# A Nanobody Against a Clostridial ATP-Cone Domain

A loop phenylalanine, neighboured by acidic helix residues, marked the binding site on the target, an ATP-cone domain-containing protein from Clostridium. The binder was a nanobody, numbered here sequentially along its chain. All structures and outcomes below were computed, and although plausible, they have not been verified by measurement.

Target sequence: MNVIKKDGSIQNLNIEKIQTSIINASNDINFSLNSSDIKDISNEIITVLNKIRKDNTSTYELVGITIKSLIKLGFRDIAKSYFSHNLI

Starting nanobody: QVQLVESGGGLVQPGGSLRLSCAASGITIRNNIVGWYRQAPGKQRELVARSYTPDFLTYADSVKGRFTISRDNDKSTVYLQMNSLKPEDTAVYYCNIRSTRGNGGPDYESWGQGTQVTVSS

Predicted complex (target, then binder):
Amino acid sequence: MNVIKKDGSIQNLNIEKIQTSIINASNDINFSLNSSDIKDISNEIITVLNKIRKDNTSTYELVGITIKSLIKLGFRDIAKSYFSHNLI
Amino acid sequence: QVQLVESGGGLVQPGGSLRLSCAASGITIRNNIVGWYRQAPGKQRELVARSYTPDFLTYADSVKGRFTISRDNDKSTVYLQMNSLKPEDTAVYYCNIRSTRGNGGPDYESWGQGTQVTVSS
């Protein structure tokens, strides 16, 4: 899975960078995710990607999928924090 | 104070079924993550099933297809339906509730005292 970055460059999907961004967003609101939460959020993100894409995605699409996945698992405050860091 | 009381454990033959209940008081479960863990003698406590929302459920691989977590928000009760029980399922089963909000509530995570499930011929 390749990611088209905001500057047009292409990188391989790195789920660990997404996980780090989620952890940073949760820490900004003083909420601690445990390792099983991070695993379940990541699995949902990958599941959605695999249903809609085979080859390429974009940074903007990944941010949107991440926010939707956080909301789906009930982490609404983290999703709001993540939105503030990645779309504003 | 949040209190969690598990019930429904017992002795059952292999292939049998049990339904565990976890009655919560002092909290509504509607907006919280609820789950079931188990601990066999000499082993670490392990996740069995978790409900992040009523519509997002996760299970340990060892129980998929046999166990079902559910909840009744109006009764503040969490359930674990256990079918096709195996001797390997023998453990003390614990209910768990976790807050999903960082708004300064008194409890981040709460555990019950546990209920024994024994699967034996």

In the starting model, the binder's Ile33 (CDR1) and Tyr52 (CDR2) rested against that phenylalanine, target Phe75. Binder Arg50 formed salt bridges with target Asp37 and Asp40, while Phe56 lay against the target's Glu44, Lys72 and Leu73. From CDR3, Arg98 paired with target Asp37 and Arg101 with target Asp77. All substitutions were in the nanobody, and each variant was built on and compared with the best design so far, called the reference.

## CDR2 and the target helices

T53Y+F56D, both in CDR2, was predicted to impair binding severely. Thr53 had only grazed target Lys72, Leu73 and Gly74, whereas Phe56 had lain against Glu44, Lys72 and Leu73. The variant could not be placed reliably. Aspartate would remove a nonpolar surface and bring negative charge near Glu44, but the bulky tyrosine might also have contributed.

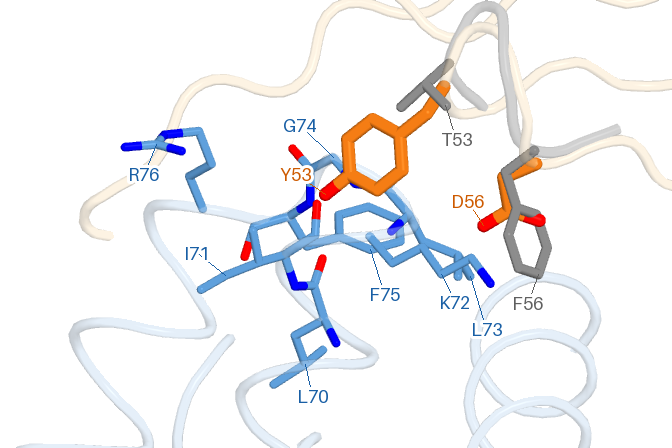
T53Y+F56D laid onto the earlier design's pose near target Lys72, Leu73 and Gly74, with old side chains gray, new ones orange and target residues blue. Throughout, dashed lines are the polar contacts of just the one model drawn; the description keeps to bonds found in a majority of the models.

For F56L+R101K, predicted affinity was far lower, and the binding mode became uncertain. Leucine kept the hydrophobicity of Phe56 without its flat ring. Lysine kept the charge of Arg101 without the guanidinium group that had paired with target Asp77. This variant could not separate the two effects.

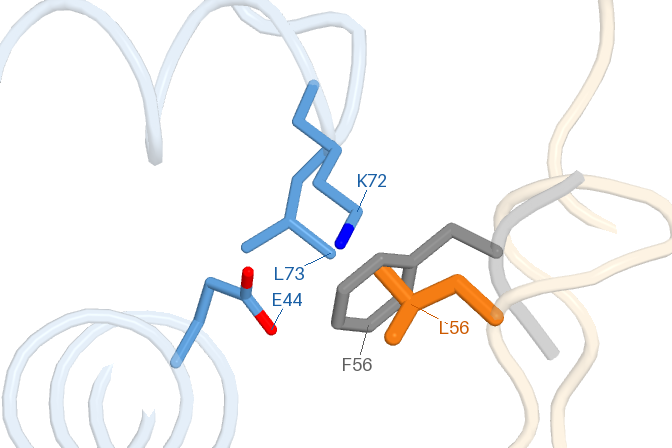
The F56L substitution beside target Glu44, Lys72 and Leu73.

## CDR3 and the contacts around Phe75

G102A+G104S, in CDR3, was predicted to improve binding. Gly102 had merely brushed target Ile29, Phe31 and Asp77, but Ala102 settled against Ile29 and Asp77 and hydrogen-bonded to Asp77 through its backbone. Ser104 lightly touched target Asn30, where glycine had made no lasting contact. Between them, binder Asn103 gained a backbone-to-backbone hydrogen bond with Ile29 and a hydrogen bond to Asn30. Replacing flexible glycines may have steadied the loop, although neither substitution was tested alone. Both entered the reference.

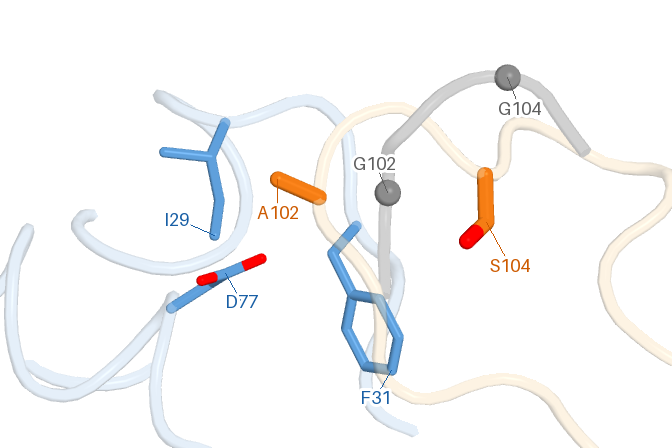
G102A+G104S with target Ile29, Phe31 and Asp77.

I33L, in CDR1, lowered predicted affinity sharply. Ile33 had rested against target Phe75, and with leucine the model found no dependable arrangement. Because these residues are isomers, the result suggested that shape mattered: isoleucine branches closer to the backbone and may have fitted the space better.

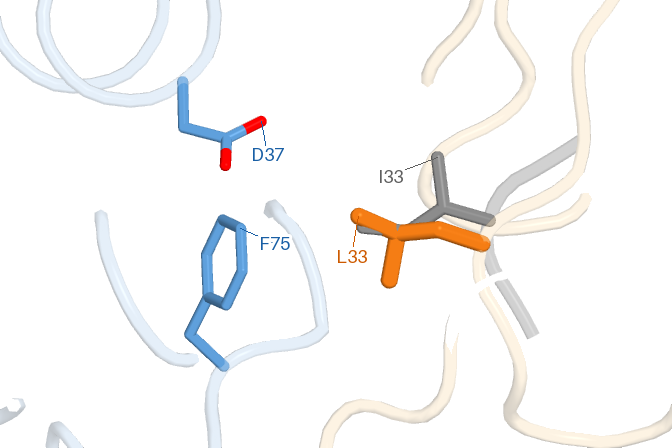
I33L near target Asp37 and Phe75.

With S99Q, in CDR3, predicted affinity was lower. Serine and glutamine both only skimmed target Phe31, although the neighbouring binder Thr100 gained contact with that ring. The contacts did not explain the loss.

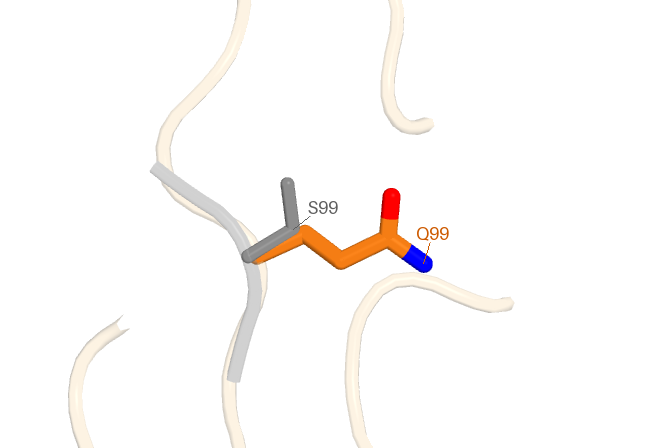
S99Q, with no target residue close enough to be drawn.

## Position 56 and the ends of the site

F56N was predicted to impair binding greatly, and the complex was left poorly defined. A small polar amide probably could not replace the ring against target Leu73 and the aliphatic portions of Glu44 and Lys72. Asparagine is neutral, so charge repulsion was not needed for a loss at this position.

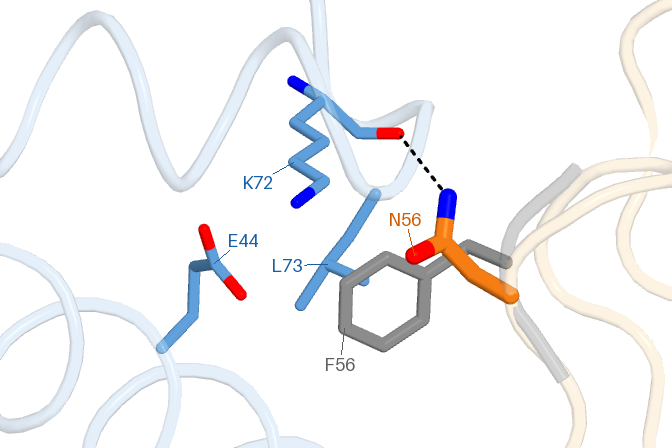
F56N beside target Glu44, Lys72 and Leu73.

F56L, now on its own, gave a much lower predicted affinity. The fit against target Glu44, Lys72 and Leu73 again gave way to an uncertain placement. Leucine was therefore damaging without R101K, implying that this patch needed more than hydrophobicity, perhaps the breadth of an aromatic ring.

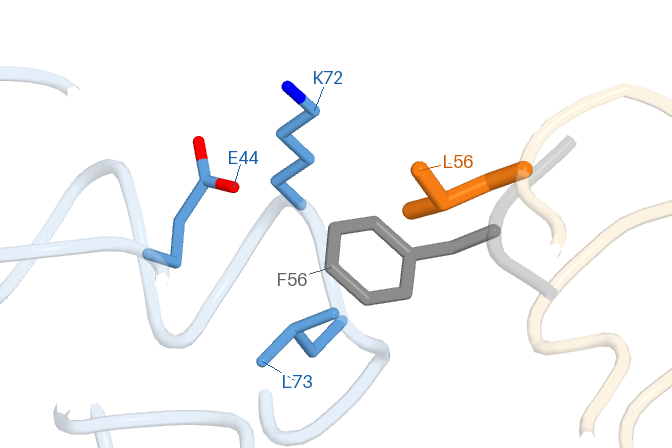
F56L with target Glu44, Lys72 and Leu73.

T53L+A102V, spanning CDR2 and CDR3, was predicted to weaken binding markedly, and no trustworthy complex emerged. Thr53 had been peripheral to target Lys72, Leu73 and Gly74, while Ala102 had fitted against Ile29 and Asp77. Both side chains grew, so crowding was plausible at either position. The reference still carried only G102A+G104S.

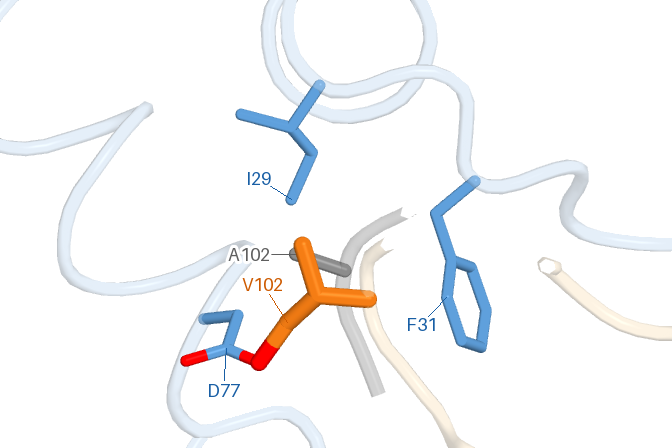
The A102V substitution near target Ile29, Phe31 and Asp77.

## The Gly74–Phe75 loop and the aromatic side chains

T100N, in CDR3, raised predicted affinity. Threonine had lain against target Phe75. Asparagine preserved that contact and added a hydrogen bond to the backbone of Gly74. Its amide reaches farther than the threonine hydroxyl, which probably let it engage the loop's main chain. The substitution was carried forward.

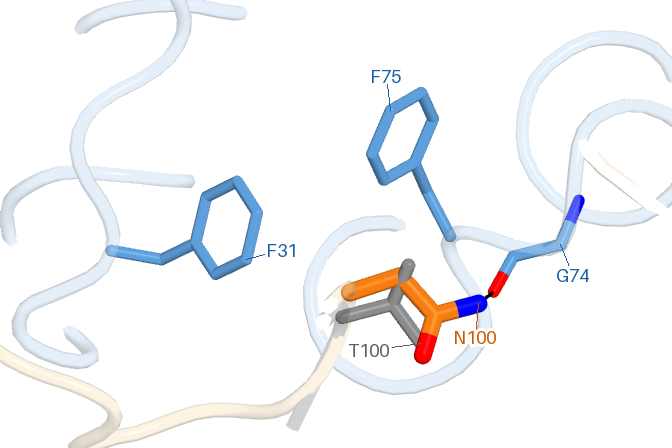
T100N with target Phe31, Gly74 and Phe75.

Predicted affinity for F56V was far lower. Valine still touched target Lys72 and Leu73 but no longer reached Glu44. Elsewhere, hydrogen bonds from binder Arg50 to target Ser36 and from Tyr52 to Asp37 disappeared. The phenylalanine ring thus seemed to help position the rest of CDR2.

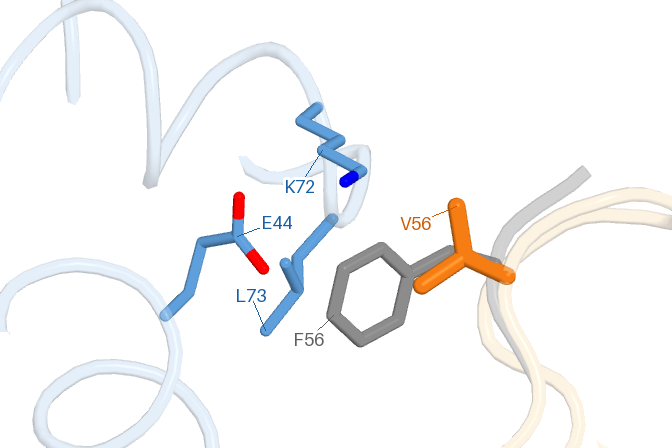
F56V beside target Glu44, Lys72 and Leu73.

Y52W, also in CDR2, was predicted to impair binding heavily. Tyr52 had hydrogen-bonded to target Asp37 and Asp40 while nestling against those residues, Leu73 and Phe75. With tryptophan, the nanobody's position was unresolved. The indole is larger and lacks the hydroxyl, so it probably matched neither the space nor the carboxylates.

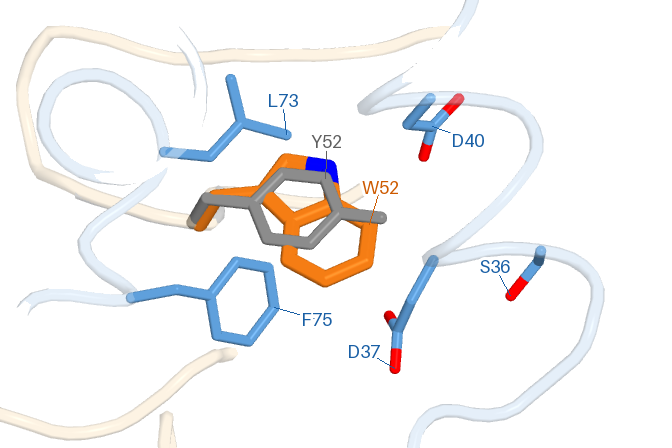
Y52W laid onto the earlier design's pose, with target Ser36, Asp37, Asp40, Leu73 and Phe75.

## CDR1 and the middle of CDR3

I33G lowered predicted affinity. Glycine gave up the contact with target Phe75, and a new contact between binder Tyr108 and target Ser32 apparently did not compensate. The penalty was milder than that of I33L against its own reference, suggesting that a misfitting side chain could cost more here than an absent one.

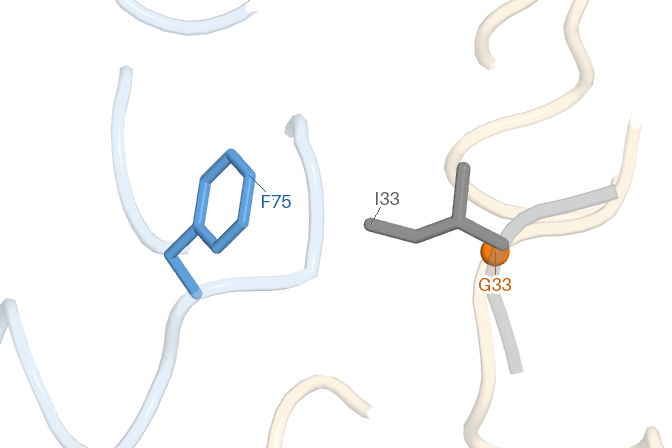
I33G beside target Phe75.

A102F was predicted to impair binding. Phenylalanine retained alanine's contacts with target Ile29 and Asp77 and added Phe31, but the backbone hydrogen bond to Asp77 was lost. The ring may have displaced the loop, trading a well-placed polar bond for less useful surface contact.

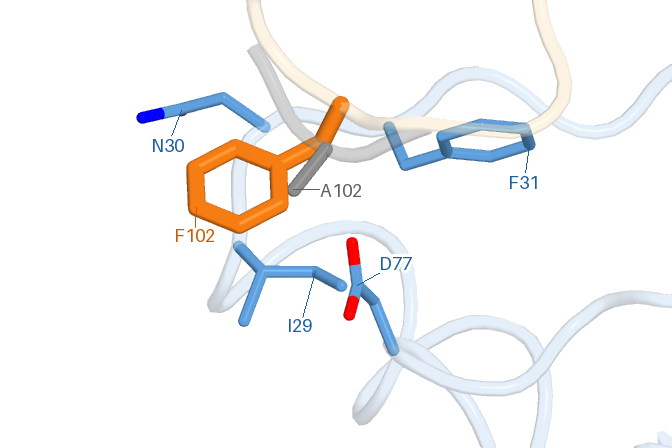
A102F with target Ile29, Asn30, Phe31 and Asp77.

For N103I, predicted affinity fell. In the current reference, Asn103 only brushed target Ile29 and Asn30. Isoleucine made no persistent contact, and binder Ala102 lost its packing against Asp77. Asparagine may have supported a loop conformation that the β-branched isoleucine disfavored.

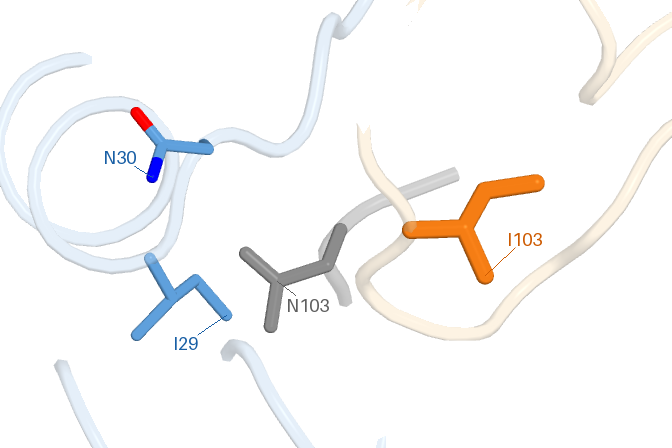
N103I near target Ile29 and Asn30.

I33L+F56V was predicted to reduce affinity steeply, and the model could not settle on a binding mode. The pair altered the residues facing target Phe75 and the Glu44, Lys72 and Leu73 patch. Each substitution had been damaging alone, and neither rescued the other.

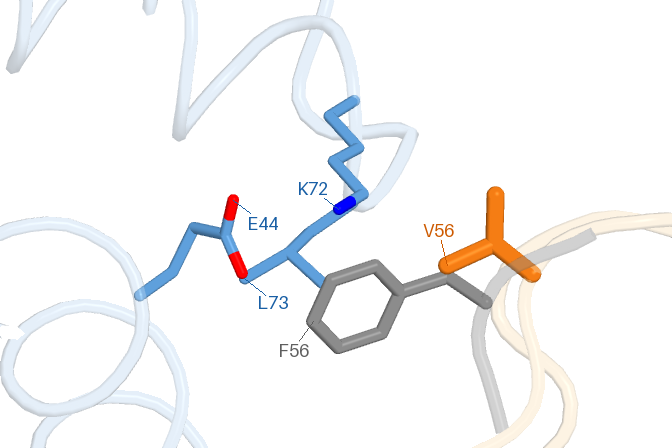
The F56V substitution near target Glu44, Lys72 and Leu73.

## Around Asp40, Gly74 and Leu73

T58V, in CDR2, was predicted to improve binding. Threonine and valine both lay against target Asp40, so the contacts offered no clear explanation. Valine has nearly the same shape, with a methyl replacing the hydroxyl, and may have suited a position where that hydroxyl made no bond to the target. It joined G102A+G104S+T100N in the reference.

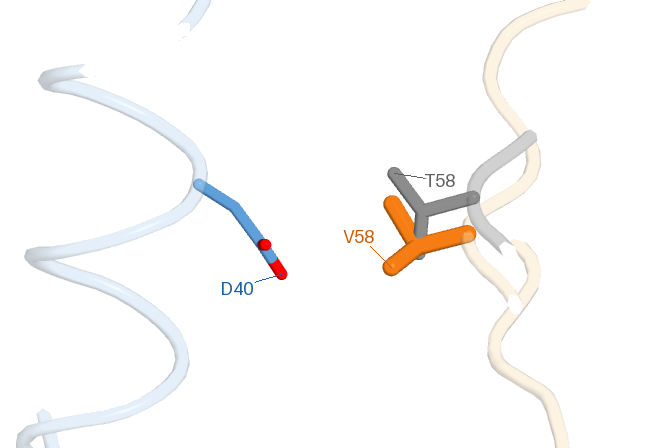
T58V beside target Asp40.

With N100L, predicted affinity dropped. Leucine still lay against target Gly74 and Phe75 but could not reproduce asparagine's hydrogen bond to the Gly74 backbone. Binder Ala102 also lost contact with target Ile29. Together with the threonine comparison, this pointed to the amide as the useful feature.

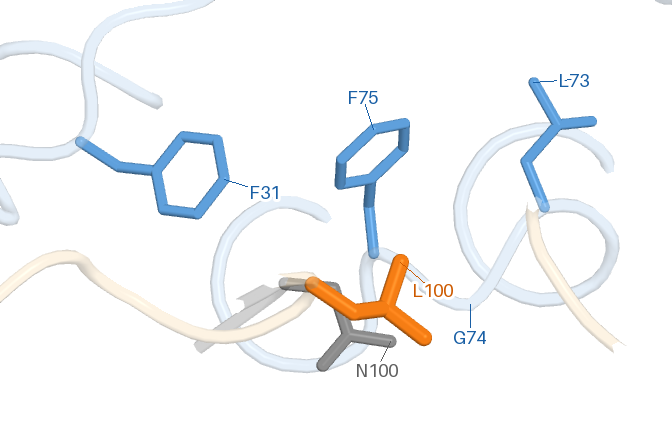
N100L with target Phe31, Leu73, Gly74 and Phe75.

F56L, applied to this reference, was predicted to impair binding severely. Without the ring against target Glu44, Lys72 and Leu73, the placement was once more unreliable. The substitutions accumulated elsewhere had not made phenylalanine dispensable.

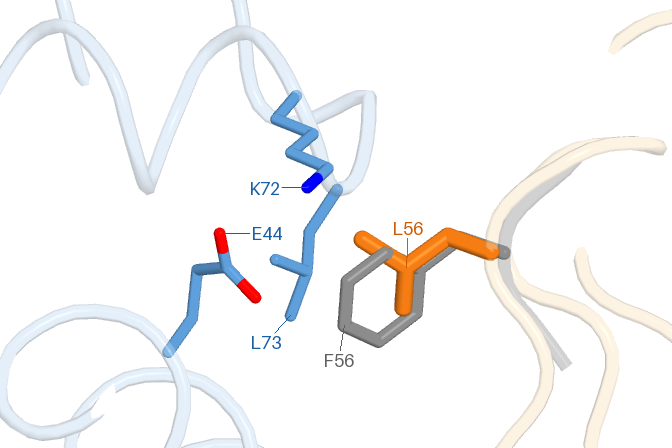
F56L next to target Glu44, Lys72 and Leu73.

R50G, in CDR2, gave a lower predicted affinity. Arg50 had formed salt bridges with target Asp37 and Asp40 and a hydrogen bond to Ser36. The variant adopted a different pose, in which Gly50 only grazed target Phe83 and Leu87. The arginine therefore appeared to help set where the nanobody docked.

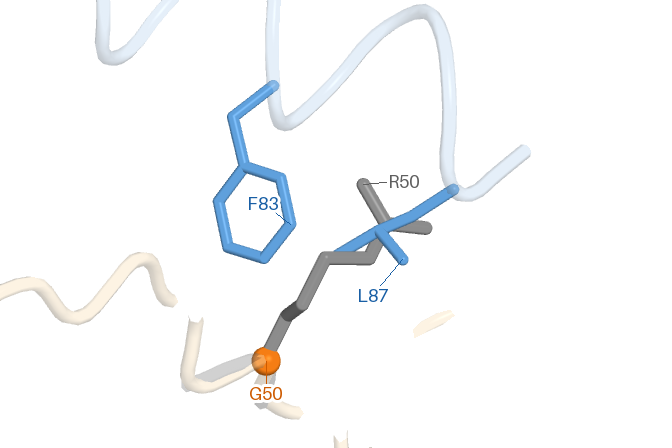
R50G with the old binder laid onto the new pose, near target Phe83 and Leu87.

## The whole interface

The best design was T58V+T100N+G102A+G104S. Its predicted affinity was far higher than that of the starting nanobody, and its interface was modelled with confidence.

Final nanobody: QVQLVESGGGLVQPGGSLRLSCAASGITIRNNIVGWYRQAPGKQRELVARSYTPDFLVYADSVKGRFTISRDNDKSTVYLQMNSLKPEDTAVYYCNIRSNRANSGPDYESWGQGTQVTVSS

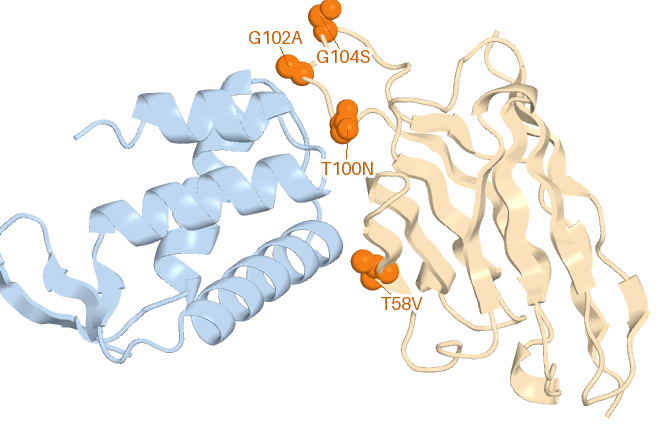
The final complex, with the target pale blue, the binder pale orange and side chains that differ from the start as orange spheres.

The predictions favored a closely fitted core in the binder: isoleucine at 33 against target Phe75, tyrosine at 52 bridging the aspartates and the nonpolar Leu73 and Phe75, and phenylalanine at 56 across Glu44, Lys72 and Leu73. Arginine at 50 suited target Asp37 and Asp40. Binder Arg98 also paired with Asp37, although it was never varied.

Around that core, the model preferred modest side chains: valine at 58 beside target Asp40, asparagine at 100 for the Gly74 backbone, and alanine at 102 against Ile29 and Asp77, accompanied by Asn103 and Ser104. It disfavored smaller or nonaromatic residues at 56, tryptophan at 52, leucine or glycine at 33, and removal of the Arg50 side chain. In CDR3, it argued against glutamine at 99 and bulky hydrophobic residues at 100, 102 and 103, where added nonpolar surface was predicted to be worth less than the hydrogen bonds and packing it disturbed.